# Mutating a nanobody against a LexA family regulator

The target was a LexA family transcriptional regulator from Nitrobacteraceae, possibly a single domain of it.

Target sequence: MPKSLIHRLQETRLALGNKGKPLSQTRFGEMIGVSQAAVSRWEKAEDQPTEENLLKLIEIEPSFAEFLPIRAQNLPVYSMVAAGKLSAAPTIEQAHIAELKRLPVAGLPKGQYFILQVNGDSMSRIAPDGAYIVVDRGDRTPITGKCYIFMVNGEATFKRYRAKPLRLEPVSFNLDHDPIELDDLEGISVVGRVVKVFMDL

Starting nanobody (VHH), numbered sequentially along the chain: QVKLEESGGGLVQAGGSLRLSCAASGSTSSIDGMGWFRQAPGKEREFVADISRSGRFIYYADSVKGRFTIYRDNYKNTVYLQMNSLKPEDTAVYYCNALTRGPFKEYWGQGTQVTVSS

Co-folded model of the target and the binder:
Amino acid sequence: MPKSLIHRLQETRLALGNKGKPLSQTRFGEMIGVSQAAVSRWEKAEDQPTEENLLKLIEIEPSFAEFLPIRAQNLPVYSMVAAGKLSAAPTIEQAHIAELKRLPVAGLPKGQYFILQVNGDSMSRIAPDGAYIVVDRGDRTPITGKCYIFMVNGEATFKRYRAKPLRLEPVSFNLDHDPIELDDLEGISVVGRVVKVFMDL
Amino acid sequence: QVKLEESGGGLVQAGGSLRLSCAASGSTSSIDGMGWFRQAPGKEREFVADISRSGRFIYYADSVKGRFTIYRDNYKNTVYLQMNSLKPEDTAVYYCNALTRGPFKEYWGQGTQVTVSS
């Protein structure tokens, strides 16, 4: 249990608090799905957050990511055309899609990941044409402000989700891209959340 | 971290106007979309208006179209809501909302009360 993790927990509760009073351990625990007793034991160095706990902490305060174990996963790379078949199968292996290659990616929690290569510039502020994007196939419930691969009219598209009003947004330097405006999600499927962007130079 | 601070609320007679302001501070270079939601007592928070970073995409709730105008000043990191032809039904706490890029997070202000008397 690193002392820096304890310090980070206390700083985070203070930052979430009001008028110099830290957010209570009870309220903080509710935000991440744990008891007050669990938060207390962490801050007393009597227990430590699980990896699942750390992932929820990262959603509140990204600097908690430094406490995840460093590991590389060799992830398969597919073309964007394969996204529909990858989303339709129960597992990546059961899609029976030939991978183009594998690339090591560090810093990912346990999950079902694959890599796509960006084709086009509709998300160029985040991922330029030719960038690799890591897709979490297990994260398919869209949240406002997060980026996903969607299947729309049989084609994969990389967009940012907005719930209100419902739409899929480009995030691009090219202003010719328009949002995809939707009445509901019935005509689309979510392939997975885009969680990392990188390029080999 | 982004911090949002609303102002401009108050009491106004039906048919009147108010302009709400929301100033962003902190890591403001990451701010992308900004907008307004409102919540009347006993009701769920509802969407009012949203404006993209460039100002090219603007959205309004049907209930406020033609009466409310959203605009932003990116130098001041401030979004405004001009509310005209106010109705008692517009009475609510109005919350500023901002969406950041890298990391993708949604931020909320503390709210400002708008009360429209008949």
């Amino acid at each position: 249990m690193p002392k820096s993790l304890i310090h980070r927990l206390q700083e985070t509760r203070l930052a979430l608090g009001n008028k110099g009073k830290p957010l209570s351990q009870t309220r903080f625990g509710e935000m991440i799905g744990v008891s007050q007793a669990a938060v207390s034991r962490w801050e007393k160095a009597e227990d430590q957050p699980t990896e699942e706990n750390l992932l929820k902490l990262i959603e509140i305060e990204p600097s908690f990511a430094e406490f995840l174990p460093i590991r590389a996963q060799n992830l398969p790379v597919y073309s964007m055309v394969a996204a529909g078949k990858l989303s339709a199968a129960p597992t990546i292996e059961q899609a029976h899609i030939a991978e183009l290659k594998r690339l090591p990616v560090a810093g990912l929690p346990k999950g079902q990941y694959f890599i796509l290569q960006v084709n086009g510039d509709s998300m160029s502020r985040i991922a330029p044409d030719g960038a690799y994007i890591v897709v979490d196939r297990g994260d398919r419930t869209p949240i406002t402000g997060k980026c996903y691969i969607f299947m729309v009219n049989g084609e994969a598209t990389f967009k940012r989700y907005r719930a209100k009003p419902l739409r899929l947004e480009p995030v691009s330097f090219n202003l010719d891209h328009d949002p995809i405006e939707l009445d509901d999600l019935e005509g689309i499927s979510v392939v997975g959340r885009v969680v990392k962007v990188f390029m080999d130079l | 971290q982004v911090k949002l601070e609303e102002s401009g609320g108050g009491l106004v007679q039906a048919g009147g106007s108010l302009r709400l302001s929301c100033a962003a501070s902190g890591s403001t270079s990451s701010i992308d979309g900004m907008g307004w939601f409102r919540q009347a007592p006993g009701k769920e928070r509802e969407f009012v208006a949203d404006i993209s970073r460039s100002g090219r995409f603007i959205y309004y709730a049907d209930s406020v179209k033609g009466r409310f105008t959203i605009y932003r000043d990116n130098y001041k990191n401030t979004v405004y809501l001009q509310m005209n032809s106010l109705k008692p039904e517009d009475t609510a706490v109005y919350y500023c909302n901002a969406l950041t890029r890298g990391p993708f997070k949604e931020y909320w202000g503390q709210g400002t009360q708008v009360t429209v008397s008949s």

All structures and binding outcomes reported here were predicted by computer, and none was measured.

## 1. D32->W

With D32->W in the binder's CDR1, the modelled interface deteriorated. A small acidic side chain gave way to a bulky aromatic one, but neither version could be placed reliably on the target, so no contact explained the difference. The starting design remained the incumbent.

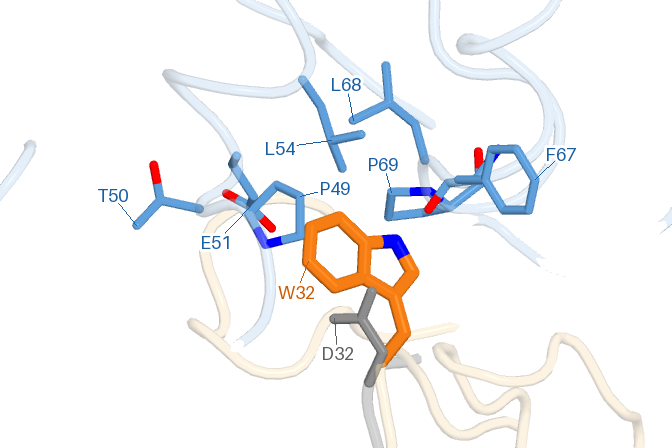
D32->W near target P49, E51 and F67, with the old binder laid onto the new pose; in close-ups the old side chain is gray, the new one orange and the target's residues blue. Throughout, dashed lines are the polar contacts of just the one model drawn; the discussion ignores those that don't recur across predictions.

## 2. F104->Y

F104->Y in CDR3 made the modelled interface worse. The mutation added a hydroxyl to the ring, but the binding mode stayed uncertain and no partner could be assigned to it. The mutant was dropped.

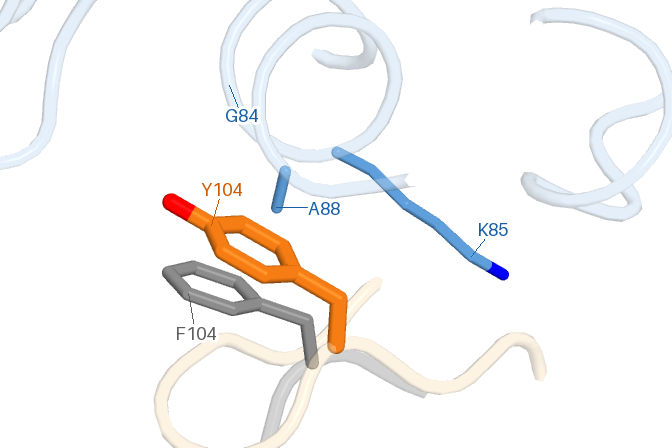
F104->Y near target G84, K85 and A88, with the old binder laid onto the new pose.

## 3. F57->L

The CDR2 mutation F57->L left the modelled interface poorer than the incumbent's. Leucine kept the position hydrophobic while removing its ring. Without a dependable pose for either design, the cause was unclear, and F57 was retained.

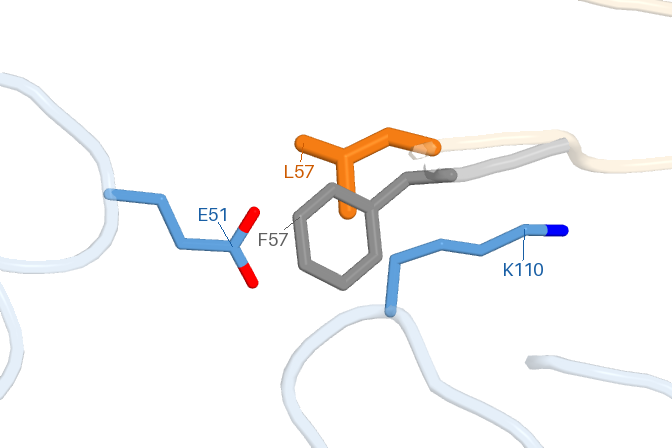
F57->L near target E51 and K110, with the old binder laid onto the new pose.

## 4. R56->P

When CDR2 received R56->P, the modelled interface deteriorated. Proline removes a positive charge and restricts the backbone, but neither effect could be tied to the target because the binder's placement remained unsettled. The mutation was not kept.

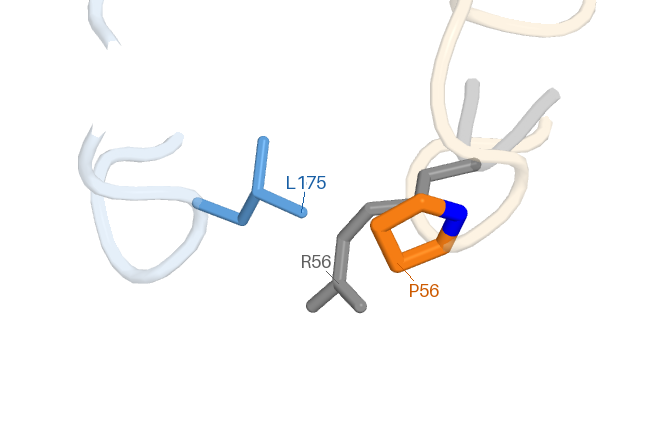
R56->P, shown with target L175.

## 5. F104->I

F104->I, in CDR3, set the modelled interface back. The branched aliphatic side chain gave no more trustworthy a pose than the ring had, leaving no contacts to compare. The incumbent was unchanged.

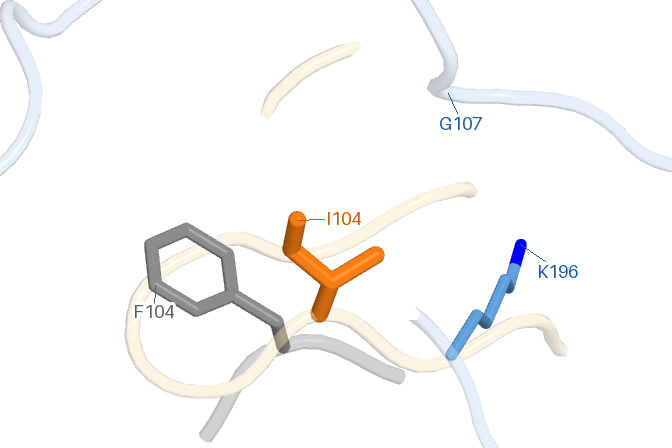
F104->I near target G107 and K196, with the old binder laid onto the new pose.

## 6. Y59->I

The mutant with Y59->I in CDR2 had a worse modelled interface. It lacked both the ring and the hydroxyl of tyrosine, although the uncertain docking could not show whether either mattered. The starting design stood.

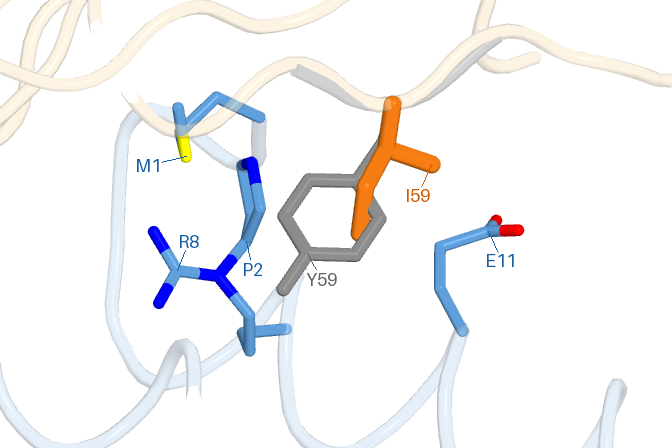
Y59->I near target M1, P2, R8 and E11, with the old binder laid onto the new pose.

## 7. R101->Y

R101->Y in CDR3 improved the modelled interface greatly. The binder now adopted a well-defined pose, in which Y101 hydrogen-bonded to target R125, a helix residue, and lay against both R125 and the loop residue V171.

An arginine at this spot would probably have been repelled by R125, whereas tyrosine offered an uncharged polar group and a broad surface for packing. This mutant became the incumbent.

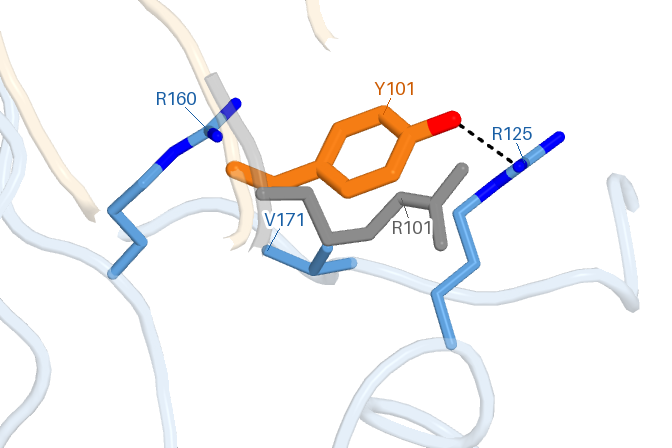
R101->Y among target R125, R160 and V171.

## 8. G33->S

With G33->S in CDR1, the modelled interface was essentially unchanged. Glycine had made no persistent contact with the target, and serine formed a hydrogen bond to target R162. That bond brought no net gain, perhaps because an exposed arginine is already well served by water. G33 was retained.

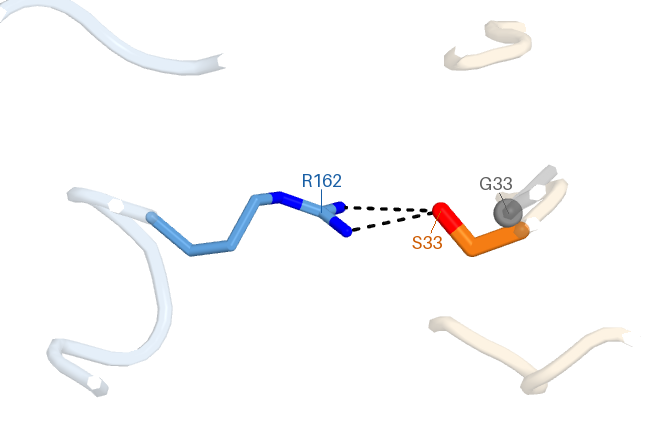
G33->S beside target R162.

## 9. D32->W

Introduced into the Y101 incumbent, D32->W caused a large deterioration in the modelled interface. Binder D32 had formed a salt bridge with R160, on a target strand, and the mutant no longer had a credible pose. Loss of the charge pair, the bulk of tryptophan or both could have been responsible. The mutation was discarded.

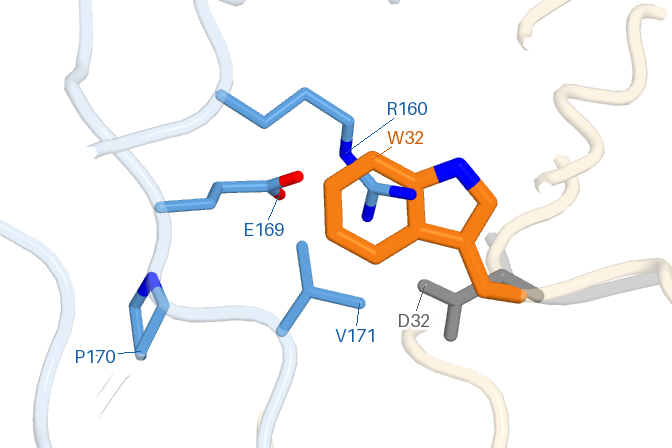
D32->W near target R160, E169, P170 and V171, with the mutant laid onto the earlier design's pose.

## 10. Y59->W

Y59->W in CDR2 made little difference to the modelled interface. Tyrosine had rested against target P165, R167 and E181 and hydrogen-bonded to E181. Tryptophan kept P165 and R167, gave up E181 and reached P179 instead. The new packing may have offset the lost hydrogen bond, suggesting that either aromatic side chain suited this patch. The incumbent kept Y59.

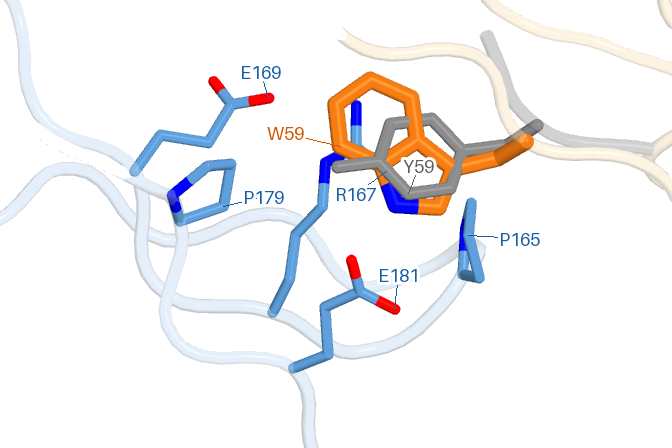
Y59->W among target P165, R167, E169, P179 and E181.

## 11. F57->D

The modelled interface deteriorated sharply with F57->D in CDR2. The phenylalanine had lain against D178 and P179 in a target loop, and with aspartate the binder could not be positioned reliably. The mutation probably removed a nonpolar contact with the proline while bringing a negative charge up to D178. It was not carried forward.

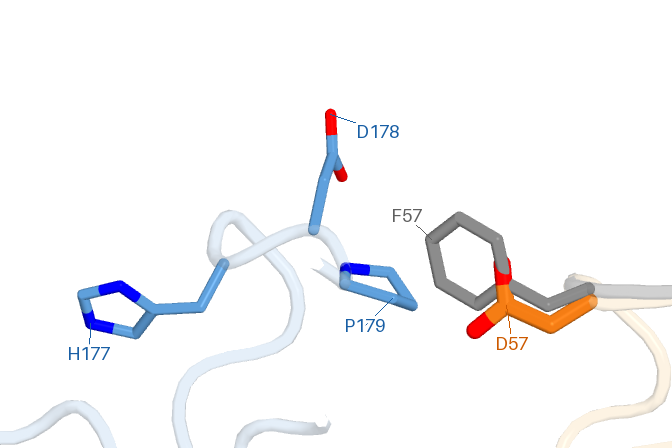
F57->D near target H177, D178 and P179, with the mutant laid onto the earlier design's pose.

## 12. F104->I

On the Y101 background, F104->I left the modelled interface about level. Binder F104 had touched target I126, G145, C147 and R160 and made a backbone hydrogen bond to K146. Isoleucine retained only the contact with G145.

Elsewhere, binder D50 no longer sat close to the like-charged target E169. That relief may have balanced the losses, or the ring may have contributed less than its contacts implied. The incumbent stayed in place.

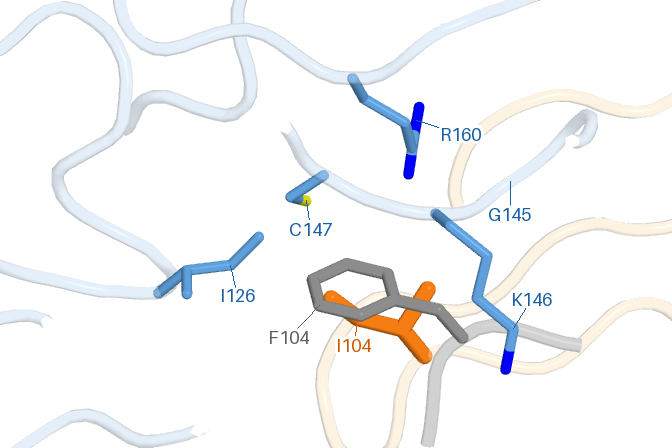
F104->I among target I126, G145, K146, C147 and R160.

## 13. F104->P

F104->P in CDR3 improved the modelled interface. Proline gave up the ring's broad packing but preserved the backbone hydrogen bond to target K146, which isoleucine had lost. Binder Y101 also gained a contact with target I126, previously touched by F104.

Proline may have stiffened the loop in a shape that suited the target strand while letting Y101 settle more closely. The mutant, carrying Y101 and P104, became the incumbent.

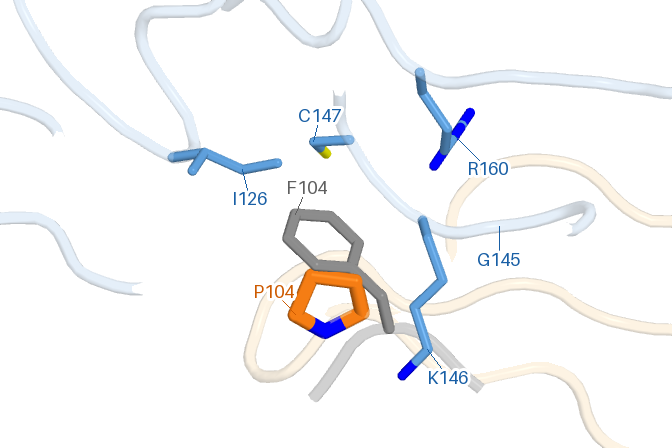
F104->P among target I126, G145, K146, C147 and R160.

## 14. D32->G

After D32->G in CDR1, the modelled interface was far worse. Aspartate had both lain against target R160 and formed a salt bridge with it, and the glycine mutant lost its defined pose. Since a very small replacement fared as badly as a very large one, the missing carboxylate was the simplest shared explanation. D32 stayed.

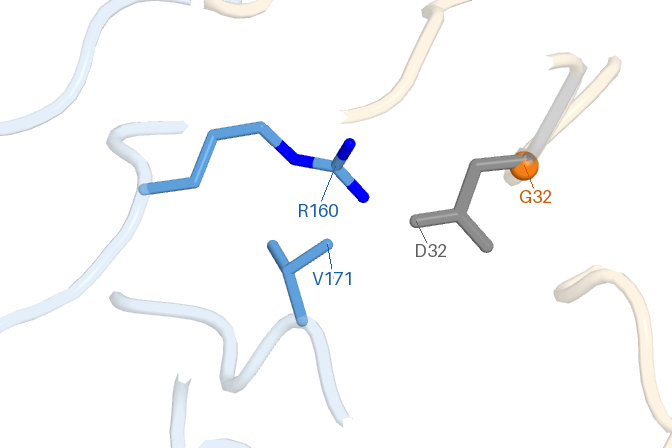
D32->G near target R160 and V171, with the mutant laid onto the earlier design's pose.

## 15. N97->Y

N97->Y, at the base of CDR3, neither improved nor worsened the modelled interface appreciably. Asparagine had only grazed target R162, whereas tyrosine hydrogen-bonded to it. However, binder L99 lost its contacts with target G145 and R160, so the gain may have been cancelled nearby. As with S33, an added bond to R162 gave no overall advantage, and the mutant was set aside.

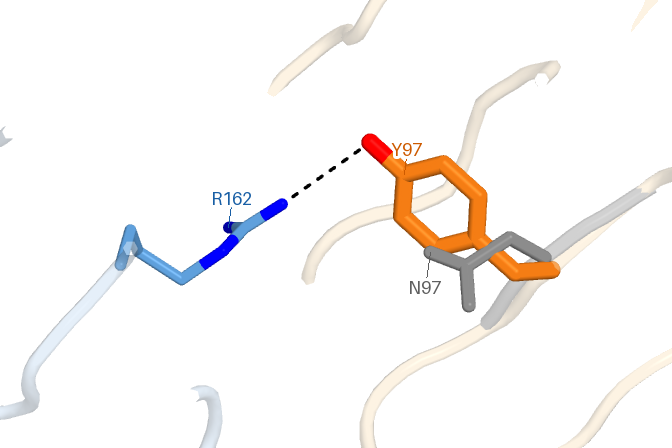
N97->Y beside target R162, with the old binder laid onto the new pose.

## 16. D50->R

D50->R in CDR2 produced a severe deterioration of the modelled interface. Binder D50 had formed salt bridges with target R162 and R167, although it also lay near the acidic E169. The mutant had no dependable placement. Reversing the charge presumably turned attraction to the arginines into repulsion, outweighing any benefit near E169. The incumbent kept D50.

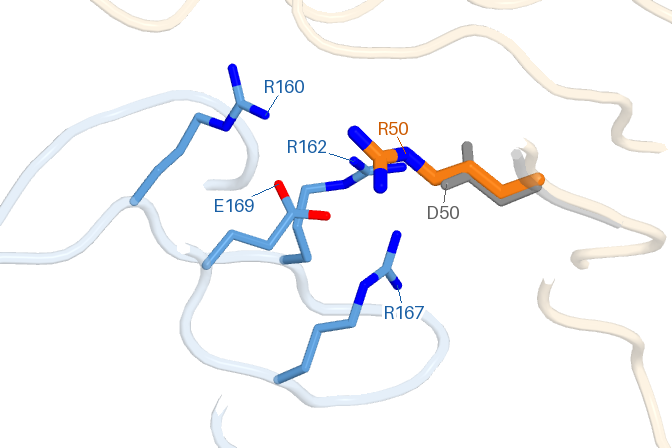
D50->R near target R160, R162, R167 and E169, with the mutant laid onto the earlier design's pose.

## 17. L99->Y/Y101->F

The CDR3 double mutant L99->Y/Y101->F had a much poorer modelled interface. Binder L99 had fitted against target G145, R160 and R162, while Y101 had hydrogen-bonded to R125 and contacted R125, I126 and V171. With both changed, the pose became uncertain.

Tyrosine may have been too large at position 99, and phenylalanine lacked the hydroxyl that probably bonded to R125. The effects could not be separated, and neither mutation was kept.

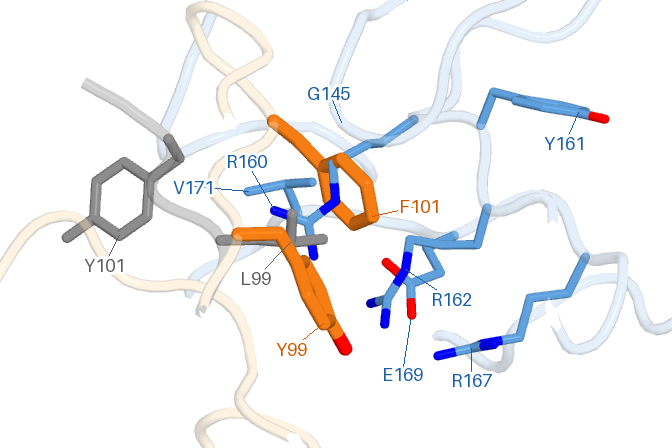
L99->Y/Y101->F near target G145, R160, R162 and V171, with the mutant laid onto the earlier design's pose.

## 18. F57->L/L99->I

With F57->L/L99->I, spanning CDR2 and CDR3, the modelled interface improved. Binder L57 kept the contact with target P179 but no longer touched D178, and I99 met G145, R160 and R162 as leucine had. Binder R56 gained a hydrogen bond to the backbone of target H177, and D50 was no longer close to target E169.

The gain may have come from these small adjustments around the mutated sites, but neither mutation could be credited alone. The earlier F57->L mutant did not settle the question, because its background lacked a defined pose. The double mutant became the incumbent.

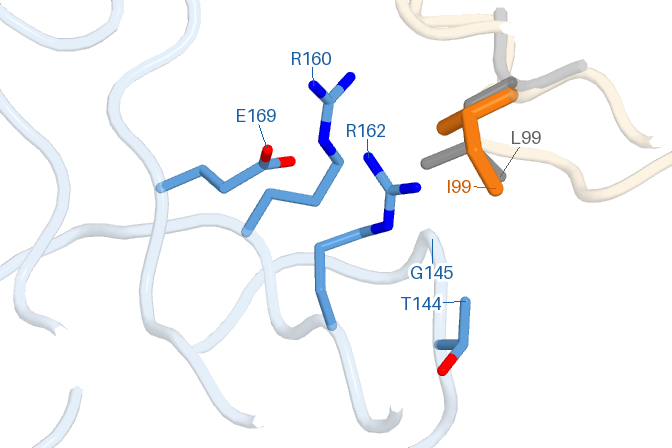
The L99->I mutation of this pair, among target T144, G145, R160, R162 and E169.

## The final design and what the target favors

The best design overall carried F57->L/L99->I/R101->Y/F104->P. Its modelled interface was far better than that of the starting design and was predicted with confidence.

Final sequence: QVKLEESGGGLVQAGGSLRLSCAASGSTSSIDGMGWFRQAPGKEREFVADISRSGRLIYYADSVKGRFTIYRDNYKNTVYLQMNSLKPEDTAVYYCNAITYGPPKEYWGQGTQVTVSS

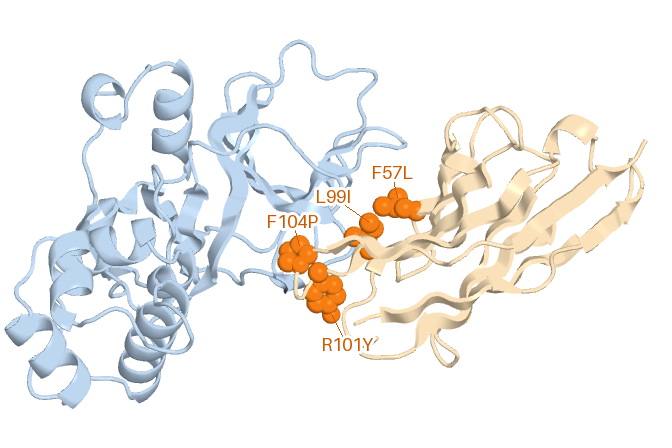
The whole final complex, with the target pale blue, the binder pale orange and the side chains that differ from the start as orange spheres.

The predictions favored a binder that met an arginine-rich surface with acidic and uncharged side chains. Binder D32 paired with target R160, and binder D50 with R162 and R167. Tyrosine at binder position 101, against target R125, I126 and V171, brought the largest gain and the first defined pose.

Around these anchors, compact nonpolar residues were favored: binder L57 against target P179, I99 against G145, R160 and R162, and P104 against C147 with a backbone bond to K146. Binder position 59 accepted either tyrosine or tryptophan over target P165 and R167.

Further contacts supported the final model without being tested in that pose. Binder R56 formed a salt bridge with target D178 and bonded to the backbone of L175 and H177, while binder S54 touched L175 and E106 touched T144. In the framework, F37 and F47 lay against target K164, with F47 also reaching P165. Binder R53 remained near target R125, a possible repulsion.

The predictions argued against removing the acid at binder position 32, reversing the charge at 50, placing an acid at 57, or combining a larger residue at 99 with loss of the Y101 hydroxyl. Extra hydrogen bonds to target R162 brought no predicted benefit. What they favored was keeping both aspartates and the tyrosine, with close-fitting nonpolar side chains around them.